Side-chain replacements in a nanobody designed against major surface protein 3

The starting design is a 118-residue nanobody, modelled against a largely helical site on major surface protein 3 from Burkholderiaceae. All structures and binding outcomes here are computed, not measured.

Target sequence: MSQQPTPDEGRQSQLEQMEAAVGHLQDSVRSQSIAAGAAKGLAFSLVETLGALIGDPDLPEHARSGYEALRDKVNELMAAPERP

Starting nanobody: EVQLVESGGRLVRTGGSLRLSCAASGSISGINSMGWFRQAPGKEREVVALINEAVGRTWHADFVKGRFTISRDNAKNTVYLQMNSLKPEDTAVYYCAAFDLGSFLDYWGQGTQVTVSS

Computed backbone of the complex, before any changes:
């Protein structure tokens, strides 16, 4: 009996981790609880990491769609002007 | 835990060049990107350049394009900022930063002073 996750469970966990990081960034930016420099560094990290994941030729389509949506969200979040 | 140590800041003349180094140590396997930021007296800290640790893709702020270049040495876990054509406006404390997406943490060095004289 294996205690290690299967490859699909590993990919699902990675998508969930990226979703959590994007959500955390969104919450921090909207609440202005993160310094602008930190936000830019974390957003850059997210966009580049998501881009690398999207480029995996073995990636299932649902995971690709998820990563693409997350990358779009980060780009939109960082392109928006400072909130009122 | 990640430790970042900057070095290389000093006094230089306008038009001069300088190379900053940032050595990373500790739990560095979780670091997704690193970069250089700067803060002049009375100003907010601003991003200068960023580099992705996995693929080496870089980004530079418009105010340094063509003059500063971020790079890394994969074998030494060290990131550099090559600074050319320095201006008095570049005078600031330069900070190295590292970013861990999994922990949603940012790490910062102590800073290294760069002073550009007329």
């Amino acid at each position: 009996m294996s205690q290690q996750p299967t490859p699909d469970e590993g990919r699902q966990s990675q998508l969930e981790q990226m979703e959590a990081a994007v959500g955390h960034l969104q919450d921090s930016v909207r609440s202005q609880s993160i310094a602008a420099g930190a936000a830019k560094g974390l957003a850059f990290s997210l966009v580049e990491t998501l881009g690398a994941l999207i480029g995996d030729p073995d990636l299932p389509e649902h995971a690709r769609s998820g990563y693409e949506a997350l990358r779009d969200k980060v780009n939109e979040l960082m392109a928006a002007p400072e909130r009122p | 835990e990640v430790q970042l140590v900057e070095s290389g800041g000093r006094l230089v003349r306008t038009g001069g060049s300088l190379r900053l180094s940032c050595a990373a140590s500790g739990s560095i396997s979780g670091i997704n990107s690193m970069g250089w930021f700067r803060q002049a007296p009375g100003k907010e800290r601003e991003v200068v350049a960023l580099i992705n640790e996995a693929v080496g893709r870089t980004w530079h702020a418009d105010f340094v394009k063509g003059r500063f270049t971020i790079s890394r040495d994969n074998a030494k876990n060290t990131v550099y900022l090559q600074m050319n054509s320095l201006k008095p406006e570049d005078t600031a404390v330069y900070y190295c930063a590292a970013f861990d997406l999994g922990s949603f943490l940012d790490y910062w060095g102590q800073g290294t002073q760069v002073t550009v004289s007329s």

Residues are numbered sequentially along each chain, not by an antibody scheme. In the nanobody's CDR1, S33 hydrogen-bonds to target S45. In CDR2, L50 and W59 lie against target F44, while N52 and R57 meet target E48. In CDR3, F99, L101 and F104 cover a mostly nonpolar surface that includes target L25, L42 and L46. Framework residue F37 rests on target G37. This design is the first running best.

Binder L101 lies against target S45 and L46. What does L101I do? Predicted binding is stronger, and the mutant becomes the running best. Isoleucine keeps both contacts and adds target M18 and T49. Since the two side chains are the same size, the gain probably comes from shape, with branching nearer the backbone fitting this surface better.

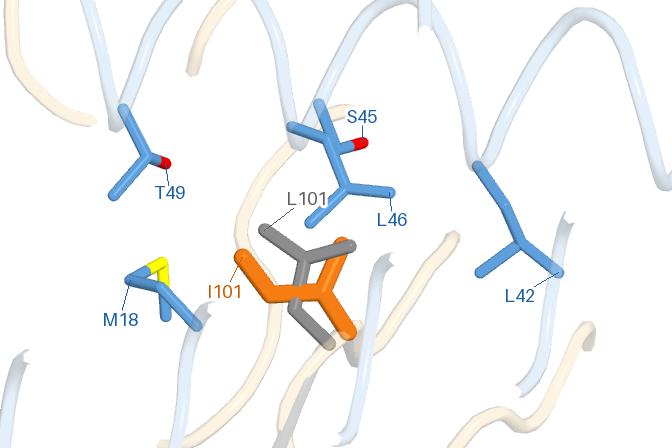
L101I with target M18, S45, L46 and T49, showing the old side chain in gray, the new one in orange and target residues in blue. These views use one predicted model apiece and draw its polar contacts as dashes; the text follows the consensus of the predictions, so the two can differ.

With I101 now touching target M18, S45, L46 and T49, how does I101M fare? The replacement is predicted to be neutral, so isoleucine stays. Methionine meets the same residues, and binder N32 gains contact with target S45. A flexible nonpolar chain seems to cover this patch about equally well.

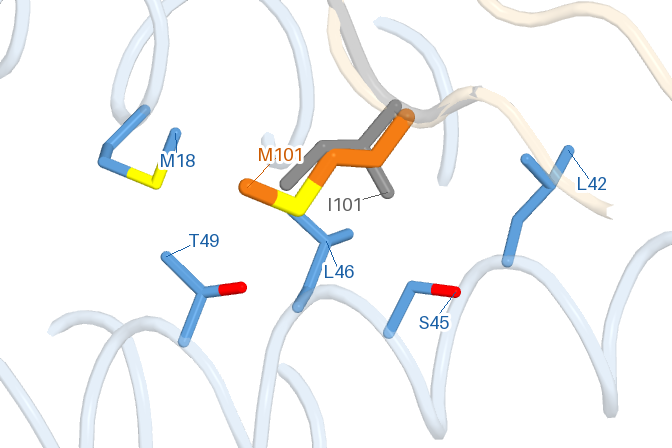
I101M beside target M18, S45, L46 and T49.

In the running best, L50 touches target F44, and F104 spans target H24, L25, S28, I34 and L42. What happens with L50I and F104L together? The mutant comes out far behind in the prediction and is dropped. It cannot be placed reliably on the target, so the contacts offer no explanation, and neither replacement can be blamed alone.

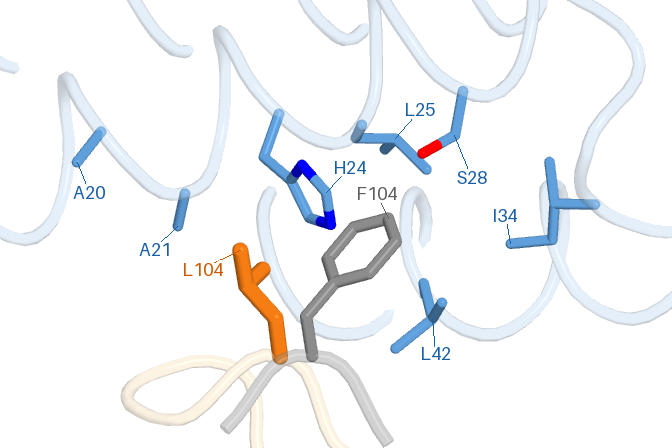
F104L with target H24, L25, S28, I34 and L42.

What if the same positions turn polar, with L50E beside target F44 and F104N at the patch around target L25? Predicted binding is much weaker, and neither replacement is kept. The calculation finds no dependable complex. Burying polar groups against nonpolar surface may be costly, although the two effects cannot be separated.

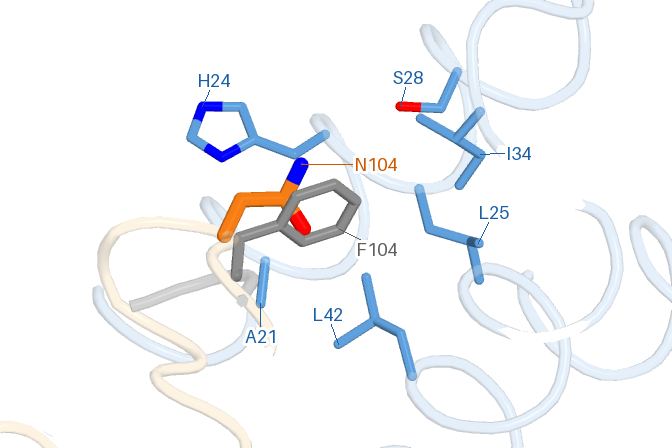
F104N among target H24, L25, S28, I34 and L42.

F104G alone removes the ring that lies between target H24, L25, S28, I34 and L42. How does the design respond? It is expected to be a far weaker binder, so F104 remains. Glycine only grazes target L42, which suggests that a side chain reaching across this patch supplies much of the interaction.

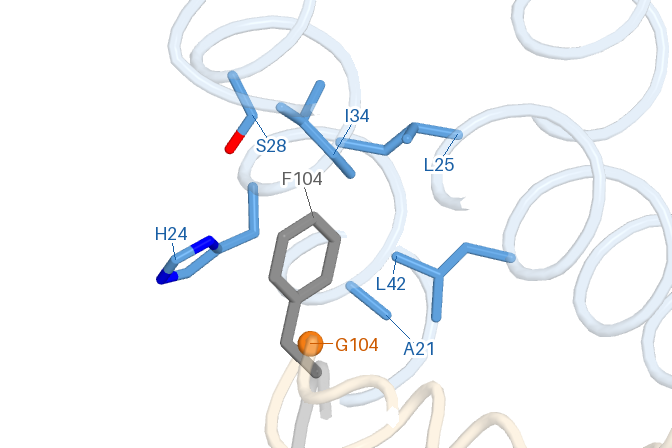
F104G near target H24, L25, S28, I34 and L42.

How does F104I fare, exchanging the ring at that same patch for a branched nonpolar group? It is strongly disfavored by the calculation and set aside. Isoleucine retains only target H24. Hydrophobicity is apparently not enough when the side chain falls short of target L25, S28 and their neighbors.

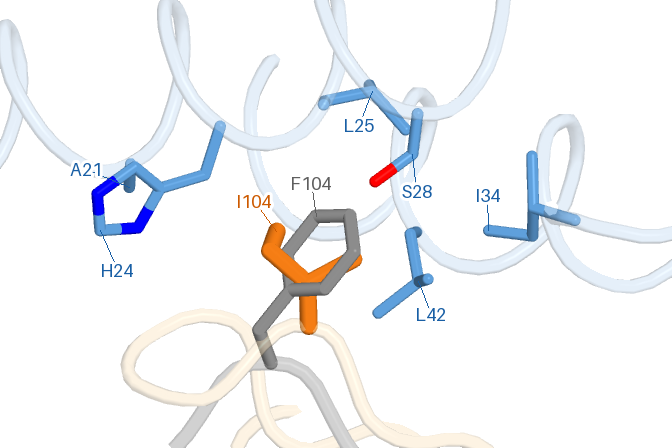
F104I alongside target H24, L25, S28, I34 and L42.

Binder R57 lies along target E48 and forms a salt bridge with it. What is the effect of R57F? It is predicted to be highly deleterious, and arginine stays. No trustworthy arrangement of the complex emerges. A likely cause is that phenylalanine offers the acidic E48 neither a positive charge nor a hydrogen bond.

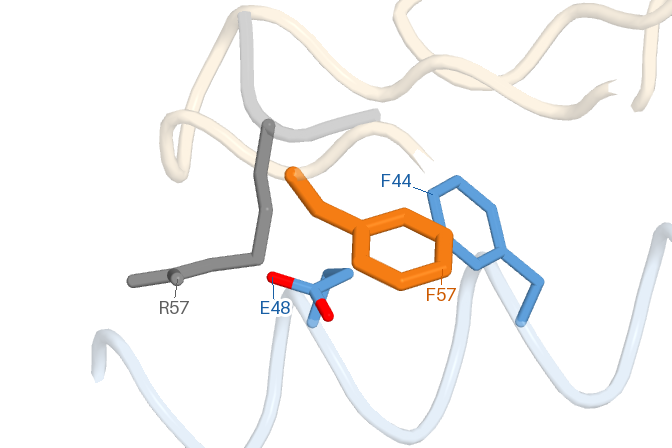
R57F, overlaid on the running best's pose, with target F44 and E48.

Binder S33 touches target F44 and hydrogen-bonds to target S45, while R57 pairs with target E48. What follows from S33G with R57L? Predicted binding is far weaker, leaving the running best unchanged. The mutant's position on the target is uncertain. Both replacements remove a polar group used at the interface, and either loss or both could be responsible.

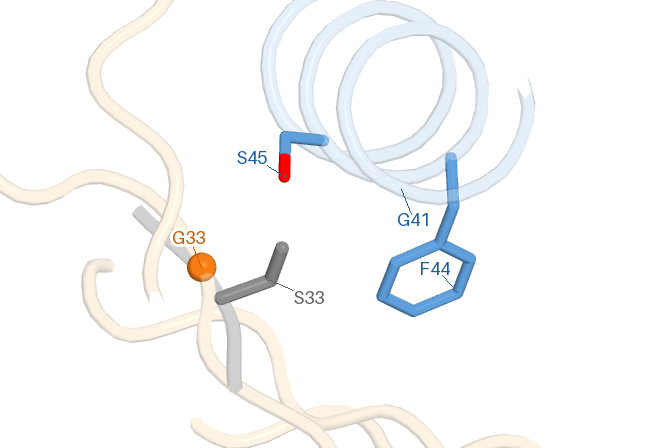
S33G beside target G41, F44 and S45.

S33D alters the serine beside target F44 and S45, and I101V shortens the side chain on target M18, S45, L46 and T49. How does the pair do? It comes out well behind in the prediction and is not kept. D33 still hydrogen-bonds to target S45 but leaves F44, and V101 no longer reaches target M18. Binder F99 and D106 lose target A38, which binder W108 picks up, and F104 loses target S28. The interface seems to shift, though which replacement drives this is unresolved.

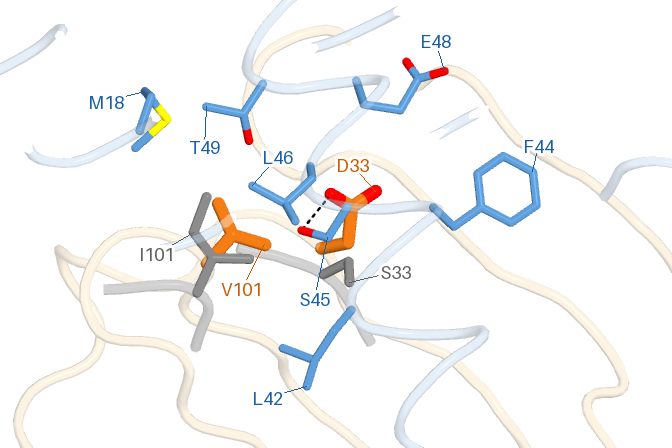
S33D and I101V with target M18, F44, S45, L46 and T49.

What about S33L alone, at the same contact with target F44 and S45? The calculation strongly disfavors it, and serine is retained. The model settles on no convincing complex. Leucine cannot make serine's side-chain hydrogen bond, and it may be too bulky so close to the helix.

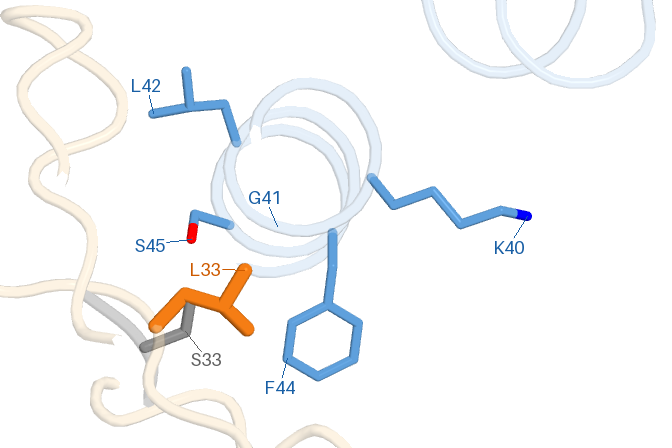
S33L, overlaid on the running best's pose, with target G41, F44 and S45.

Binder F99 covers target A38, G41 and L42. How does F99I compare? This mutant is expected to be a much weaker binder and is discarded. Its contacts cannot be read reliably. Small alanine and glycine residues leave a shallow area on the target helix, which a flat ring plausibly covers better than a short, branched chain.

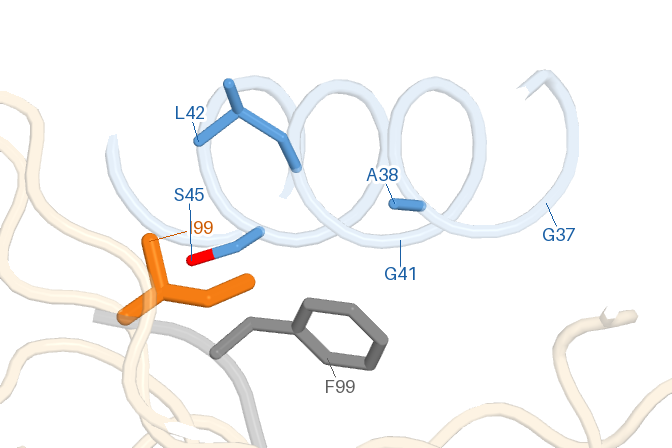
F99I near target A38, G41 and L42.

F104T puts a small side chain with a hydroxyl where the ring meets target H24, L25, S28, I34 and L42. What results? Predicted binding is much weaker, so phenylalanine stays. Threonine touches only target H24, and binder V47 loses target K40. As with isoleucine, insufficient reach is the likely problem.

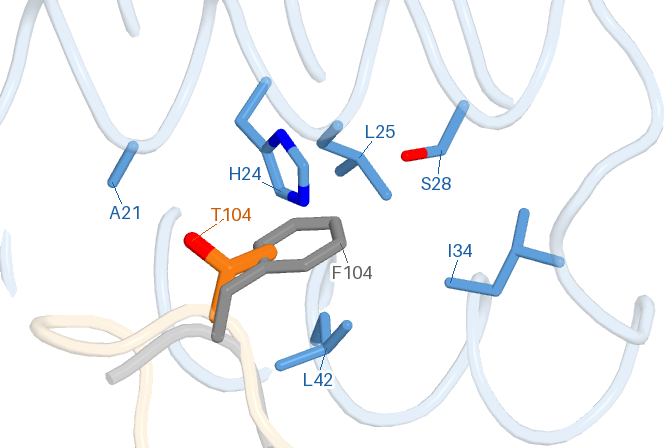
F104T with target H24, L25, S28, I34 and L42.

Binder I51 makes only glancing contact with target F44. What does I51S change? The mutant comes out about level in the prediction and is not carried forward. Serine is just as marginal to F44, suggesting that this side chain contributes little to the interface.

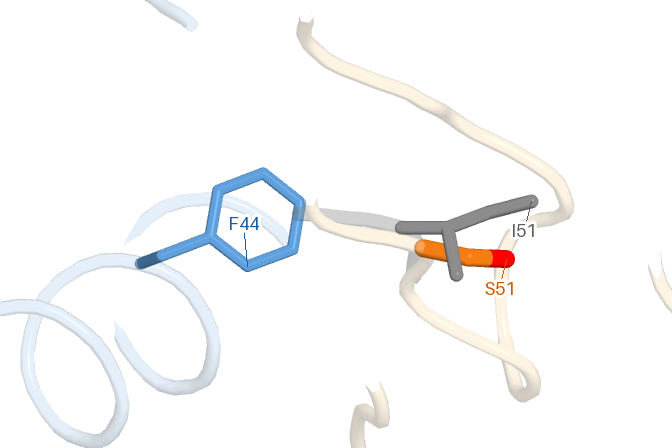
I51S near target F44.

Next along the chain, N52 rests against target F44 and E48. How does N52H fare? It is predicted to be beneficial and joins L101I in the running best. Histidine keeps those contacts, touches target S45 and hydrogen-bonds to target T49. Its larger polar ring probably helps by reaching a partner that asparagine misses.

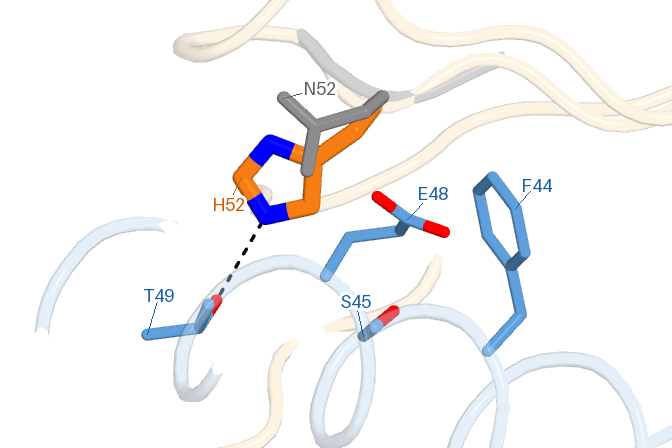
N52H with target F44, S45, E48 and T49.

Binder V55 only brushes target E48 and A52, as L105 does target L42. What happens with V55S and L105S together? The mutant comes out ahead in the prediction, and both serines enter the running best. S55 has no consistent target contact, S105 remains at the fringe of target L42, and H52 loses its contact with target S45. These contacts do not explain the gain, and neither replacement can take sole credit.

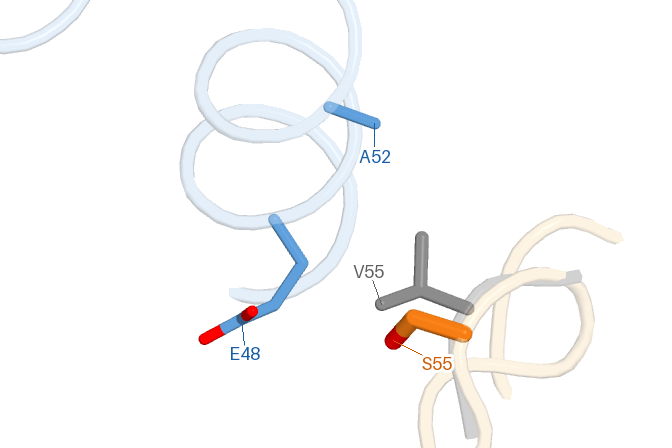
V55S near target E48 and A52.

What does F99Q do, putting a flexible amide in place of the ring over target A38, G41 and L42? It is heavily disfavored by the calculation, and F99 is kept. Glutamine holds only target L42, while binder F104 loses target L25, S28 and I34 and meets A21 instead. Binder V47 and L50 gain target G37 and G41, respectively. The ring at 99 may therefore both cover the helix and help position the rest of CDR3.

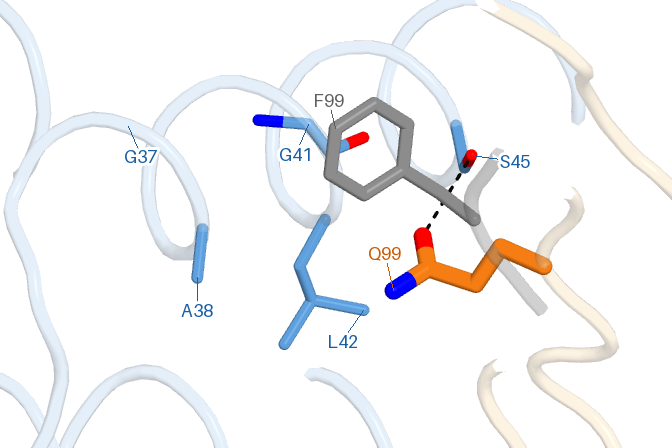
F99Q beside target G37, A38, G41 and L42.

Binder H52 touches target F44 and E48 and hydrogen-bonds to T49, while I101 meets target M18, S45, L46 and T49. What if H52N and I101L return both to their starting residues? Predicted binding is far weaker, and the running best stands. N52 lacks the hydrogen bond, and L101 gives up target M18 and T49 while gaining L42. The loss agrees with the earlier single replacements and suggests that contact around target T49 matters.

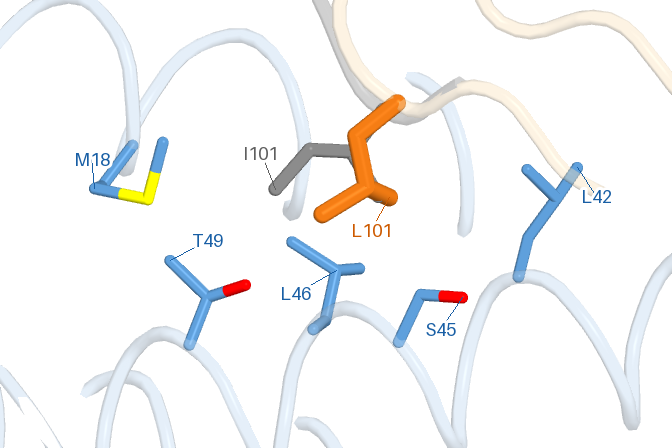
I101L with target M18, L42, S45, L46 and T49.

Binder S55 has no lasting target contact, whereas F104 meets target H24, L25, S28, I34 and L42. How do S55P and F104E fare together? The pair is predicted to be neutral and is not adopted. P55 also lacks a steady contact. E104 touches target H24 and hydrogen-bonds to S28 and the backbone of L25, while binder H52 adds contact with target S45 and T49, including a hydrogen bond to the T49 backbone. Glutamate may be long enough to replace the ring's packing with polar bonds, but its effect is not isolated from the proline's.

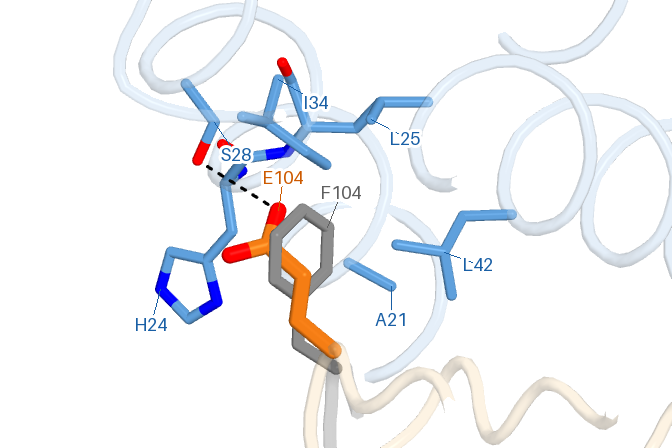
F104E among target H24, L25, S28, I34 and L42.

The best design overall carries N52H, V55S, L101I and L105S. It is expected to be a much stronger binder than the start, and its interface is modelled with confidence.

Final nanobody: EVQLVESGGRLVRTGGSLRLSCAASGSISGINSMGWFRQAPGKEREVVALIHEASGRTWHADFVKGRFTISRDNAKNTVYLQMNSLKPEDTAVYYCAAFDIGSFSDYWGQGTQVTVSS

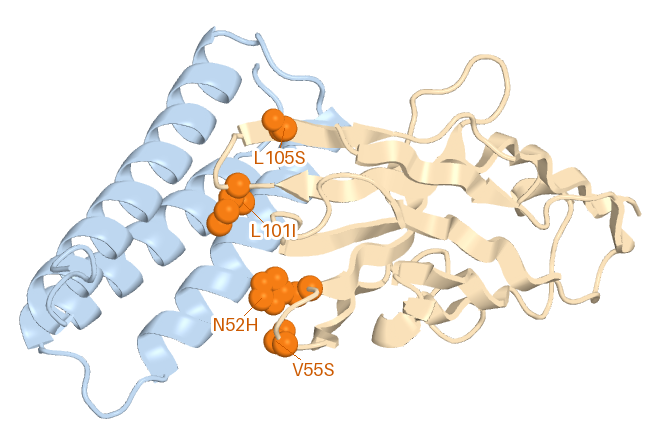
The final complex, with the target in pale blue, the binder in pale orange and side chains that differ from the start as orange spheres.

Against this target, the predictions favor a CDR3 that fits the nonpolar helical surface closely. Binder position 99 does best with a flat ring over target A38, G41 and L42. Position 101 suits isoleucine or methionine, which both reach target M18 and T49. Position 104 calls for enough reach to engage target L25 and S28, which phenylalanine supplies through packing. Glutamate may be a hydrogen-bonding alternative there, though it is seen only alongside S55P.

Around target S45, E48 and T49, the predictions favor matched polar partners on the binder: a small serine at 33, arginine at 57 and histidine at 52, respectively. Binder L50 and W59 cover target F44, but neither is varied alone. At the margins, serine is tolerated at 51 and favored as a pair at 55 and 105. The calculations argue against a bulky nonpolar residue at 33, loss of the positive charge at 57, removal of the ring at 99, and glycine or short, branched side chains at 104.